# Nanobody mutations at the surface of YlmC

A helical aspartate, followed closely by a tyrosine- and proline-rich loop, marked the binding site on the target, the sporulation protein YlmC with a PRC-barrel domain. The binder was a nanobody. All structures were computed, and every effect on binding was a judgement drawn from a predicted interface rather than a measurement.

Target sequence: MTQERSTPLVRLADTHLTLASDLDDIRGRDVVDRNGDEVGEVEDLVIDPGERRVRMLEVGSGGFLGIGEKKQLIPVDAVTGVNDVVHIETAREHVASGPEYDPDIVQEPEYAASVYDHYGYPPFWSPGYIYPGFPFYGAGPR

Starting nanobody: QVQLVESGGGLVQVGGSLRLSCVVSGSIDSIRKTGWYRQAPGKRREMVADIFYNGYTMYAGSVKGRFTISRDNAKKTSYLQMNNVKPEDTGVYYCRLVDGDEYWGQGTQVTVSS

Modelled complex:
């Protein structure tokens, strides 16, 4: 039996919740990979409403890089810094190979687990999980 | 530059035990996750076990309670202890590493005989 705990994740845009700080709202910013290469744009934030934490970025490519109009979820654990763009440690090719995101499945627990597995982070419900202090402005400590 | 080398595969009798090793070499500062995947003839490659940088582990349902993943960070080595093996455990076992990119080893054959 797995020790997995599913928490319903929701898009921020589908709620009446607000972020604790306007600085936490990075929707509309471009996302660049570990090499500075364009990945996409933050279209929404996926949150854990019980703990009021942003868990993942909903990133859309808009046809960029020939990926088509795909959306991807990227765990906030991957963010290394935020300035006028969002920097992630993941290579864009690895983002592109990730599980395809459909807003209709965001609440499926197995989908969230598959995203964490793809990026190599422990799920946020795992024992000993440490929230990464999202978002960072400037170079983060990691 | 990053290379993964699996070892420890071979022939094992049903109900027996085997330990696989995966040594990571090359320029890598930390290992975010190391995992083991397997592929049986005519089947897709499937996840077996993962171990994350913080020690958290995950297992496929078919191996839980029988297999244990562990690591030695000083040796940059991941281990898969396979106990009470079954014929369906037969296949090529691949080490996988994730650190913002992904890397695979060449695989090591495990054959479970009755």
């Amino acid at each position: 039996m797995t020790q997995e705990r599913s928490t319903p994740l929701v898009r921020l845009a589908d709620t009446h919740l607000t972020l604790a700080s306007d600085l936490d709202d990075i929707r509309g910013r471009d996302v660049v990979d570990r090499n500075g290469d364009e990945v996409g744009e933050v279209e929404d934030l996926v949150i854990d409403p019980g703990e009021r934490r942003v868990r993942m970025l909903e990133v859309g490519s808009g046809g960029f890089l020939g990926i088509g109009e795909k959306k991807q979820l990227i765990p906030v654990d991957a963010v290394t810094g935020v300035n006028d763009v969002v920097h992630i440690e993941t290579a864009r090719e690895h983002v592109a190979s990730g599980p395809e995101y459909d807003p209709d499945i965001v609440q499926e627990p197995e989908y969230a687990a598959s995203v964490y597995d793809h990026y190599g982070y422990p799920p946020f419900w795992s024992p000993g999980y440490i929230y990464p202090g999202f978002p960072f402005y400037g170079a983060g400590p990691r | 530059q990053v290379q993964l080398v699996e070892s420890g595969g071979g022939l094992v009798q049903v109900g027996g035990s085997l330990r696989l090793s995966c040594v990571v070499s090359g320029s890598i500062d930390s290992i975010r996750k190391t995992g083991w995947y397997r592929q049986a003839p005519g089947k897709r490659r499937e996840m077996v076990a993962d171990i994350f940088y913080n020690g958290y582990t995950m297992y496929a349902g078919s191996v839980k309670g029988r297999f244990t993943i562990s690591r030695d960070n000083a040796k940059k080595t991941s281990y898969l202890q396979m106990n009470n093996v079954k014929p369906e455990d037969t296949g090529v076992y691949y080490c996988r590493l994730v650190d913002g990119d992904e890397y695979w080893g060449q695989g090591t054959q495990v054959t479970v005989s009755s």

Residues are numbered sequentially along each chain, without an antibody scheme. Each trial mutated the parent, the best design up to that point.

## 1. R32M and K33H

Together, R32M and K33H in CDR1 greatly decreased predicted affinity. R32 had formed a salt bridge with target E89, hydrogen-bonded to the Y119 backbone and lain against G120 and Y121, while K33 had paired with target D117. The variant could not be placed reliably, plausibly because methionine and mostly neutral histidine replace these charges poorly.

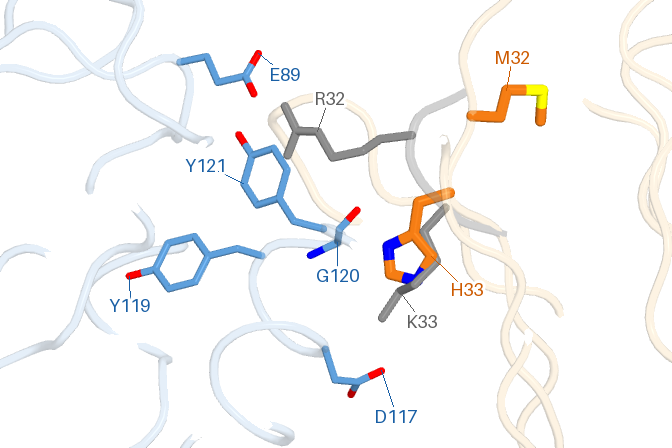
R32M and K33H, overlaid on the parent's pose near target E89 and D117, with old side chains gray, new ones orange and target residues blue. These views use one predicted model apiece and draw its polar contacts as dashes; only those that persist from model to model count as bonds in the text.

## 2. N54F and R96M

The variant carrying N54F and R96M ranked far lower. N54 in CDR2 had only grazed target P122, P127 and G128, whereas R96 in CDR3 had formed a salt bridge with D117. Losing that charge was a possible cause, but the binding mode became uncertain and the mutations' effects could not be separated.

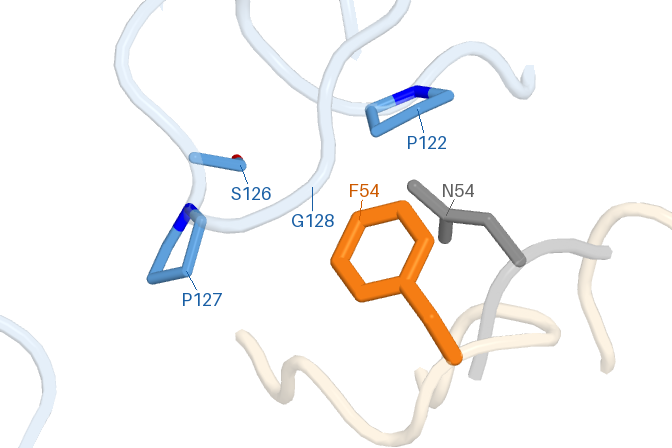
N54F beside target P122, S126, P127 and G128.

## 3. Y56R and E102D

Y56R with E102D was predicted to diminish binding. Y56 in CDR2 had rested on target S126 and P127, and E102 in CDR3 on H94. No dependable pose emerged; removing the ring or shortening the acid could each have cost packing.

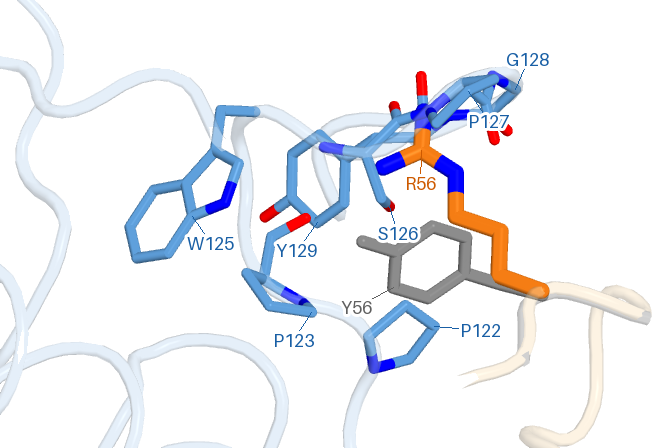
Y56R, overlaid on the parent's pose near target S126 and P127.

## 4. R32V

R32V alone lowered predicted affinity. Valine has neither the charge to pair with target E89 nor a side-chain donor for the Y119 backbone. Although the variant's placement was unresolved, the result suggested that arginine's reach and polar tip mattered.

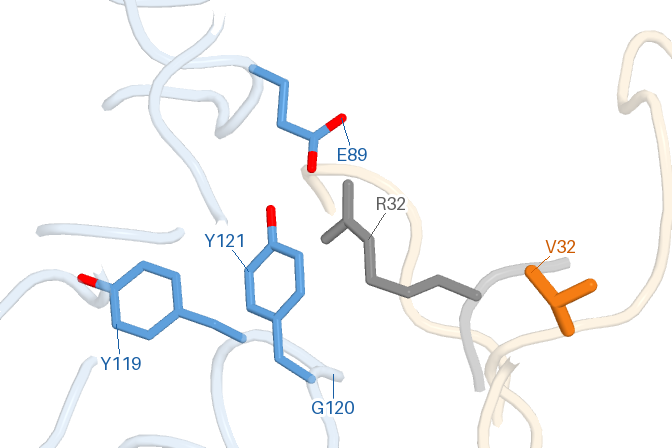
R32V, overlaid on the parent's pose near target E89, Y119, G120 and Y121.

## 5. R32G and Y56K

Combining R32G and Y56K caused a large drop in predicted affinity. Glycine removed the side chain that had reached target E89, and lysine replaced the ring lying on S126 and P127. Either could have contributed to the lack of a credible pose.

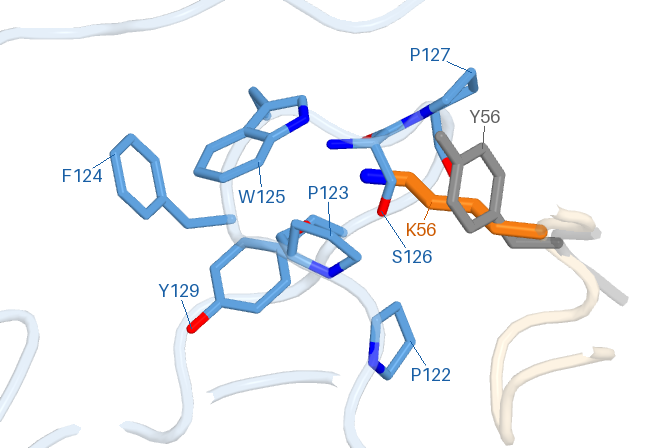
Y56K, overlaid on the parent's pose near target S126 and P127.

## 6. K33Y and N54F

With K33Y and N54F, the design ranked much lower. Tyrosine could not reproduce the salt bridge from K33 to target D117, and phenylalanine added bulk where N54 had skimmed the loop. The pose was again uncertain, leaving the cause open.

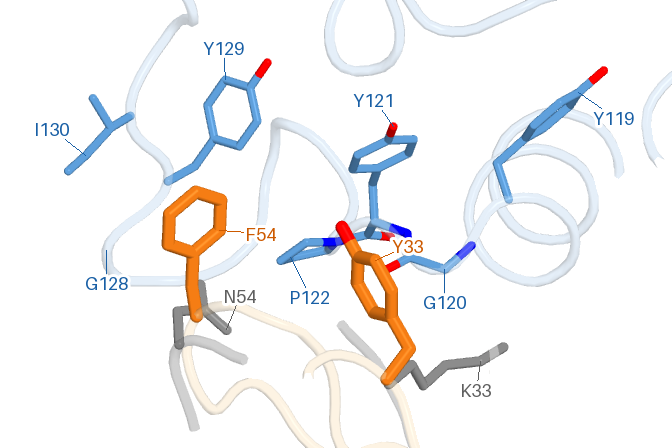
K33Y and N54F, overlaid on the parent's pose near target G120, P122 and G128.

## 7. Y53E

Y53E in CDR2 increased predicted affinity and became the parent. Y53 had leaned on target P122, whereas glutamate made no lasting contact. Elsewhere, binder V98 gained contact with Y119, R32 lost its packing against E89, and D99 lost its backbone hydrogen bond to R34. These shifts did not readily explain the gain.

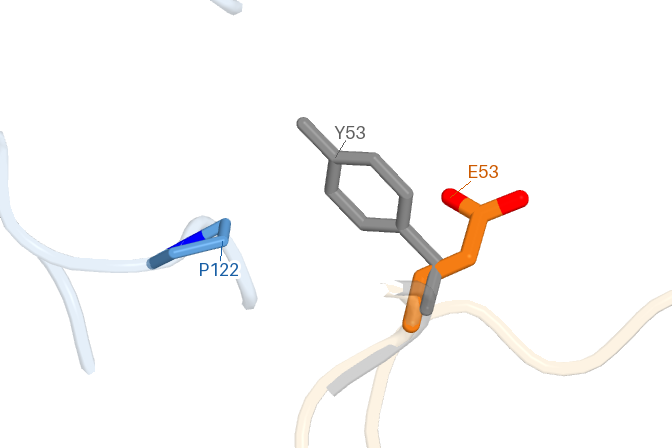
Y53E beside target P122.

## 8. D29Y and S30R

D29Y and S30R in CDR1 were predicted to boost binding greatly, and both were carried forward. Neither original residue had engaged the target consistently, nor did R30. Y29, however, lay against target R34, a favorable pairing of an aromatic ring with arginine. Binder D99 regained its hydrogen bond to R34, while N54 and Y56 lost packing against P122 and P123, respectively. This trial alone could not apportion the credit.

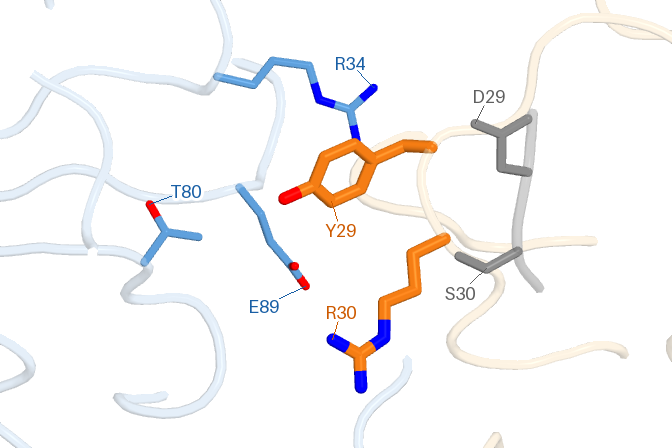
D29Y and S30R near target R34, T80 and E89, with the old binder overlaid on the new pose.

## 9. N54F and G100E

Predicted affinity fell sharply with N54F and G100E. F54 lost asparagine's slight contact with the target loop. In CDR3, E100 kept glycine's backbone hydrogen bond to target A91 and added a salt bridge to R34, but binder D99 lost its bond to that arginine. New contacts from Y56 to target P122 and from D101 to H94 did not rescue the design. An added salt bridge was thus no guarantee of improvement.

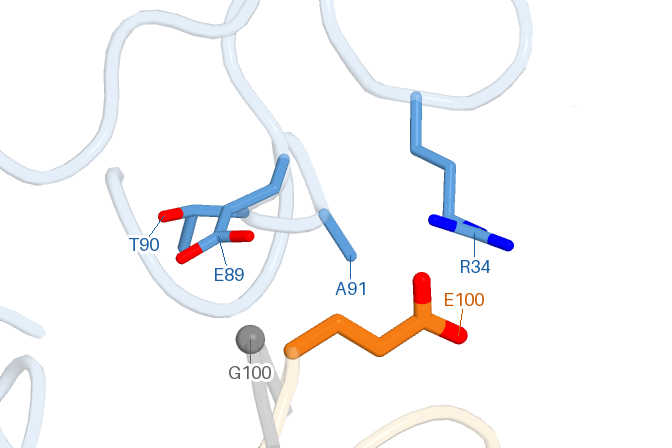
G100E beside target R34, E89, T90 and A91.

## 10. Y29Q

Y29Q was predicted to diminish binding severely. Glutamine did not maintain tyrosine's contact with target R34. Binder N54, Y56 and R96 gained contacts with P122, P123 and the H118 backbone, respectively, but these apparently could not compensate for the ring.

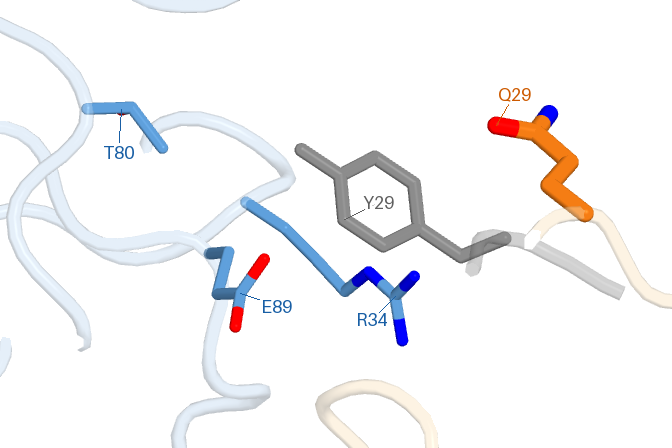
Y29Q near target R34, T80 and E89.

## 11. V98I

V98I in CDR3 ranked higher and became the parent. Isoleucine touched the same target residues as valine, Y119 and G120. Its extra carbon may have filled the space against them more closely.

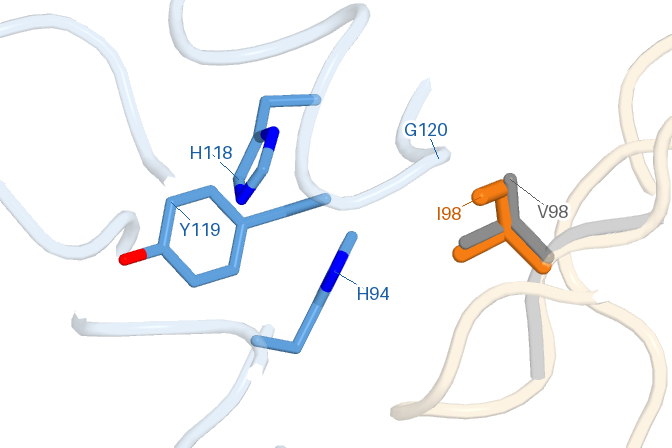
V98I beside target H94, H118, Y119 and G120.

## 12. N54L and M58E

N54L with M58E left predicted affinity essentially unchanged, and the parent was retained. L54 traded light contacts with target P122 and P127 to Y129 for an equally light one with I130. E58 brushed P123, where methionine had made no persistent contact. Both CDR2 positions appeared peripheral.

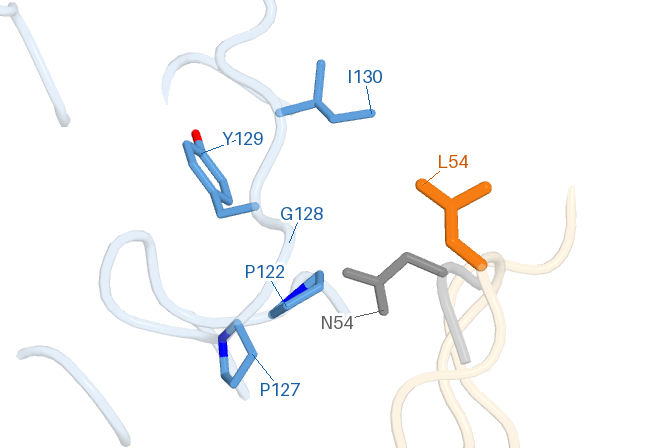
N54L near target P122, P127, G128, Y129 and I130.

## 13. N54L

On its own, N54L ranked level with the parent and was not kept. Leucine again only grazed target I130, and a new hydrogen bond from binder Y37 to D117 brought no evident benefit. The position therefore did not seem to require a polar side chain.

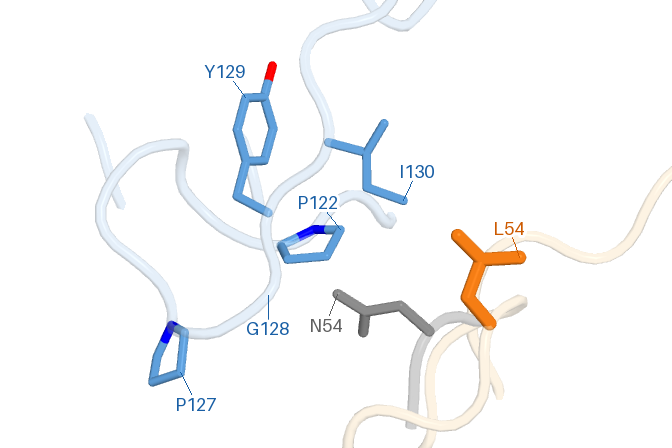
N54L alone, near target P122 and P127 to I130.

## 14. F52S

F52S in CDR2 greatly decreased predicted affinity. Phenylalanine had covered target G120, Y121 and P122, where glycine leaves room for a ring and proline offers a nonpolar face. Small, polar serine probably left this surface uncovered, and no reliable pose was found.

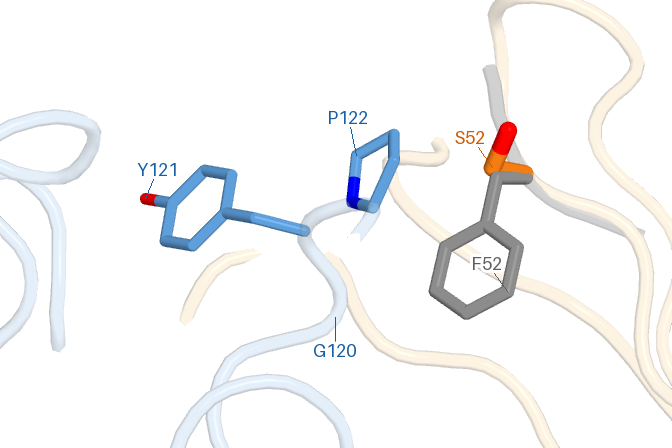
F52S, overlaid on the parent's pose near target G120, Y121 and P122.

## 15. Y56K

The single mutation Y56K ranked lower. Tyrosine's packing against target S126 and P127 gave way to glancing contacts with P127 and G128. A flexible, charged chain was presumably a poor substitute for a ring against proline, consistent with the earlier arginine and lysine variants.

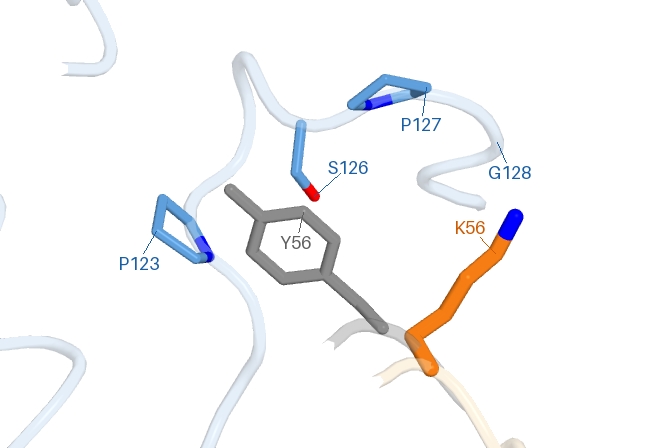
Y56K beside target P123, S126, P127 and G128.

## 16. D50S and F52I

D50S and F52I together were predicted to weaken binding markedly. Serine removed a CDR2 negative charge close to target D117, which should in principle relieve repulsion, but isoleucine removed the ring over G120 to P122. The pose was unresolved. Loss of the ring fitted the F52S result, although D50S was never tested alone.

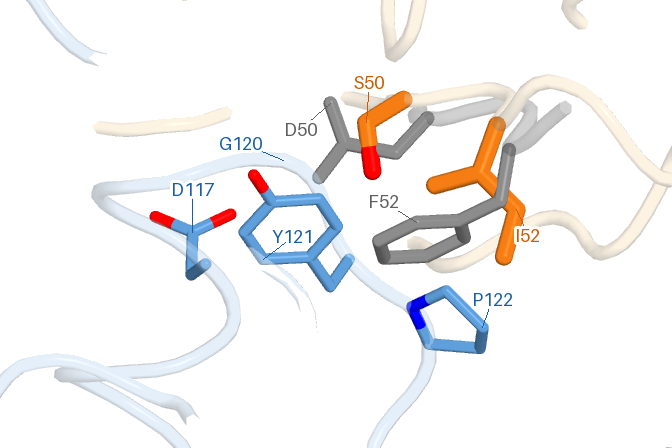
D50S and F52I near target D117, G120, Y121 and P122.

## 17. M58E

M58E alone made no appreciable difference to predicted affinity and was not adopted. Glutamate again skimmed target P123, a marginal contact that methionine had lacked.

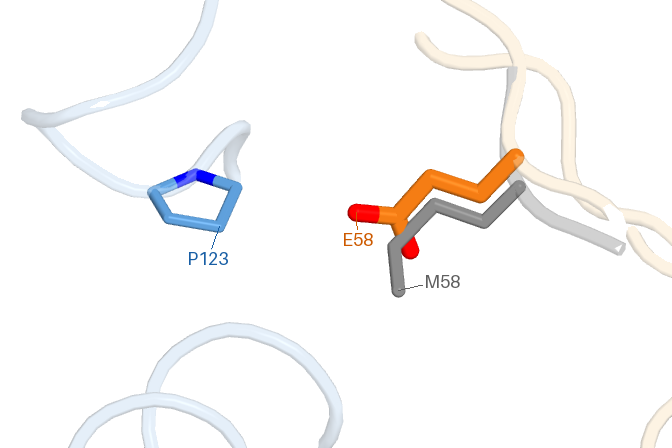
M58E beside target P123.

## 18. Y29D

Reverting position 29 with Y29D ranked far lower. The contact with target R34 disappeared, as did that of binder I98 with Y119. Aspartate did not engage R34 despite its opposite charge. Because R30 remained, this result and Y29Q pointed to the tyrosine as the likely main source of the gain in trial 8.

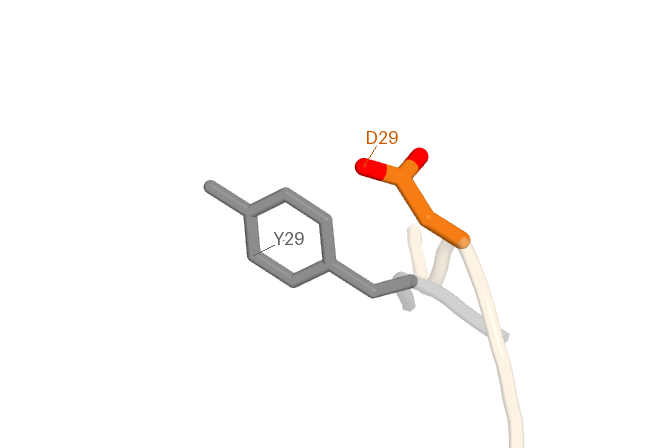
Y29D, with the old binder overlaid on the new pose.

## What the target favored

The best design came from trial 11 and carried D29Y, S30R, Y53E and V98I. It ranked far above the start, with a confidently predicted interface.

Final nanobody: QVQLVESGGGLVQVGGSLRLSCVVSGSIYRIRKTGWYRQAPGKRREMVADIFENGYTMYAGSVKGRFTISRDNAKKTSYLQMNNVKPEDTGVYYCRLIDGDEYWGQGTQVTVSS

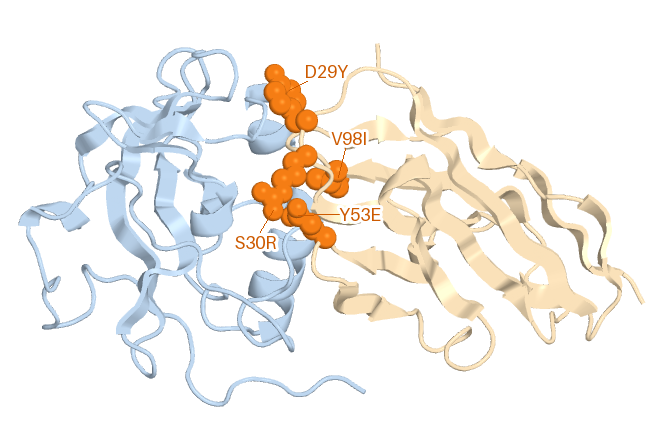
The final complex, with the target pale blue, the binder pale orange and side chains that differ from the start as orange spheres.

The predictions favored long, positively charged side chains opposite the target's acids: R32 at E89, and K33 and R96 at D117, although only R32 was mutated alone. They also favored aromatic rings, with Y29 against target R34, F52 over G120 to P122, and Y56 on S126 and P127. Isoleucine was preferred to valine at position 98, against Y119 and G120. The rest of the CDR3 contact ran from D99 to target R34, from G100 and D101 to A91, and from E102 to H94.

Binder position 53 did better with glutamate than tyrosine, while L54 and E58 were tolerated without benefit. The predictions argued against removing the basic residues or replacing the rings at 29, 52 and 56 with polar or charged side chains. Phenylalanine at 54 also warranted caution, since it appeared only in much lower-ranked variants, though always with another mutation.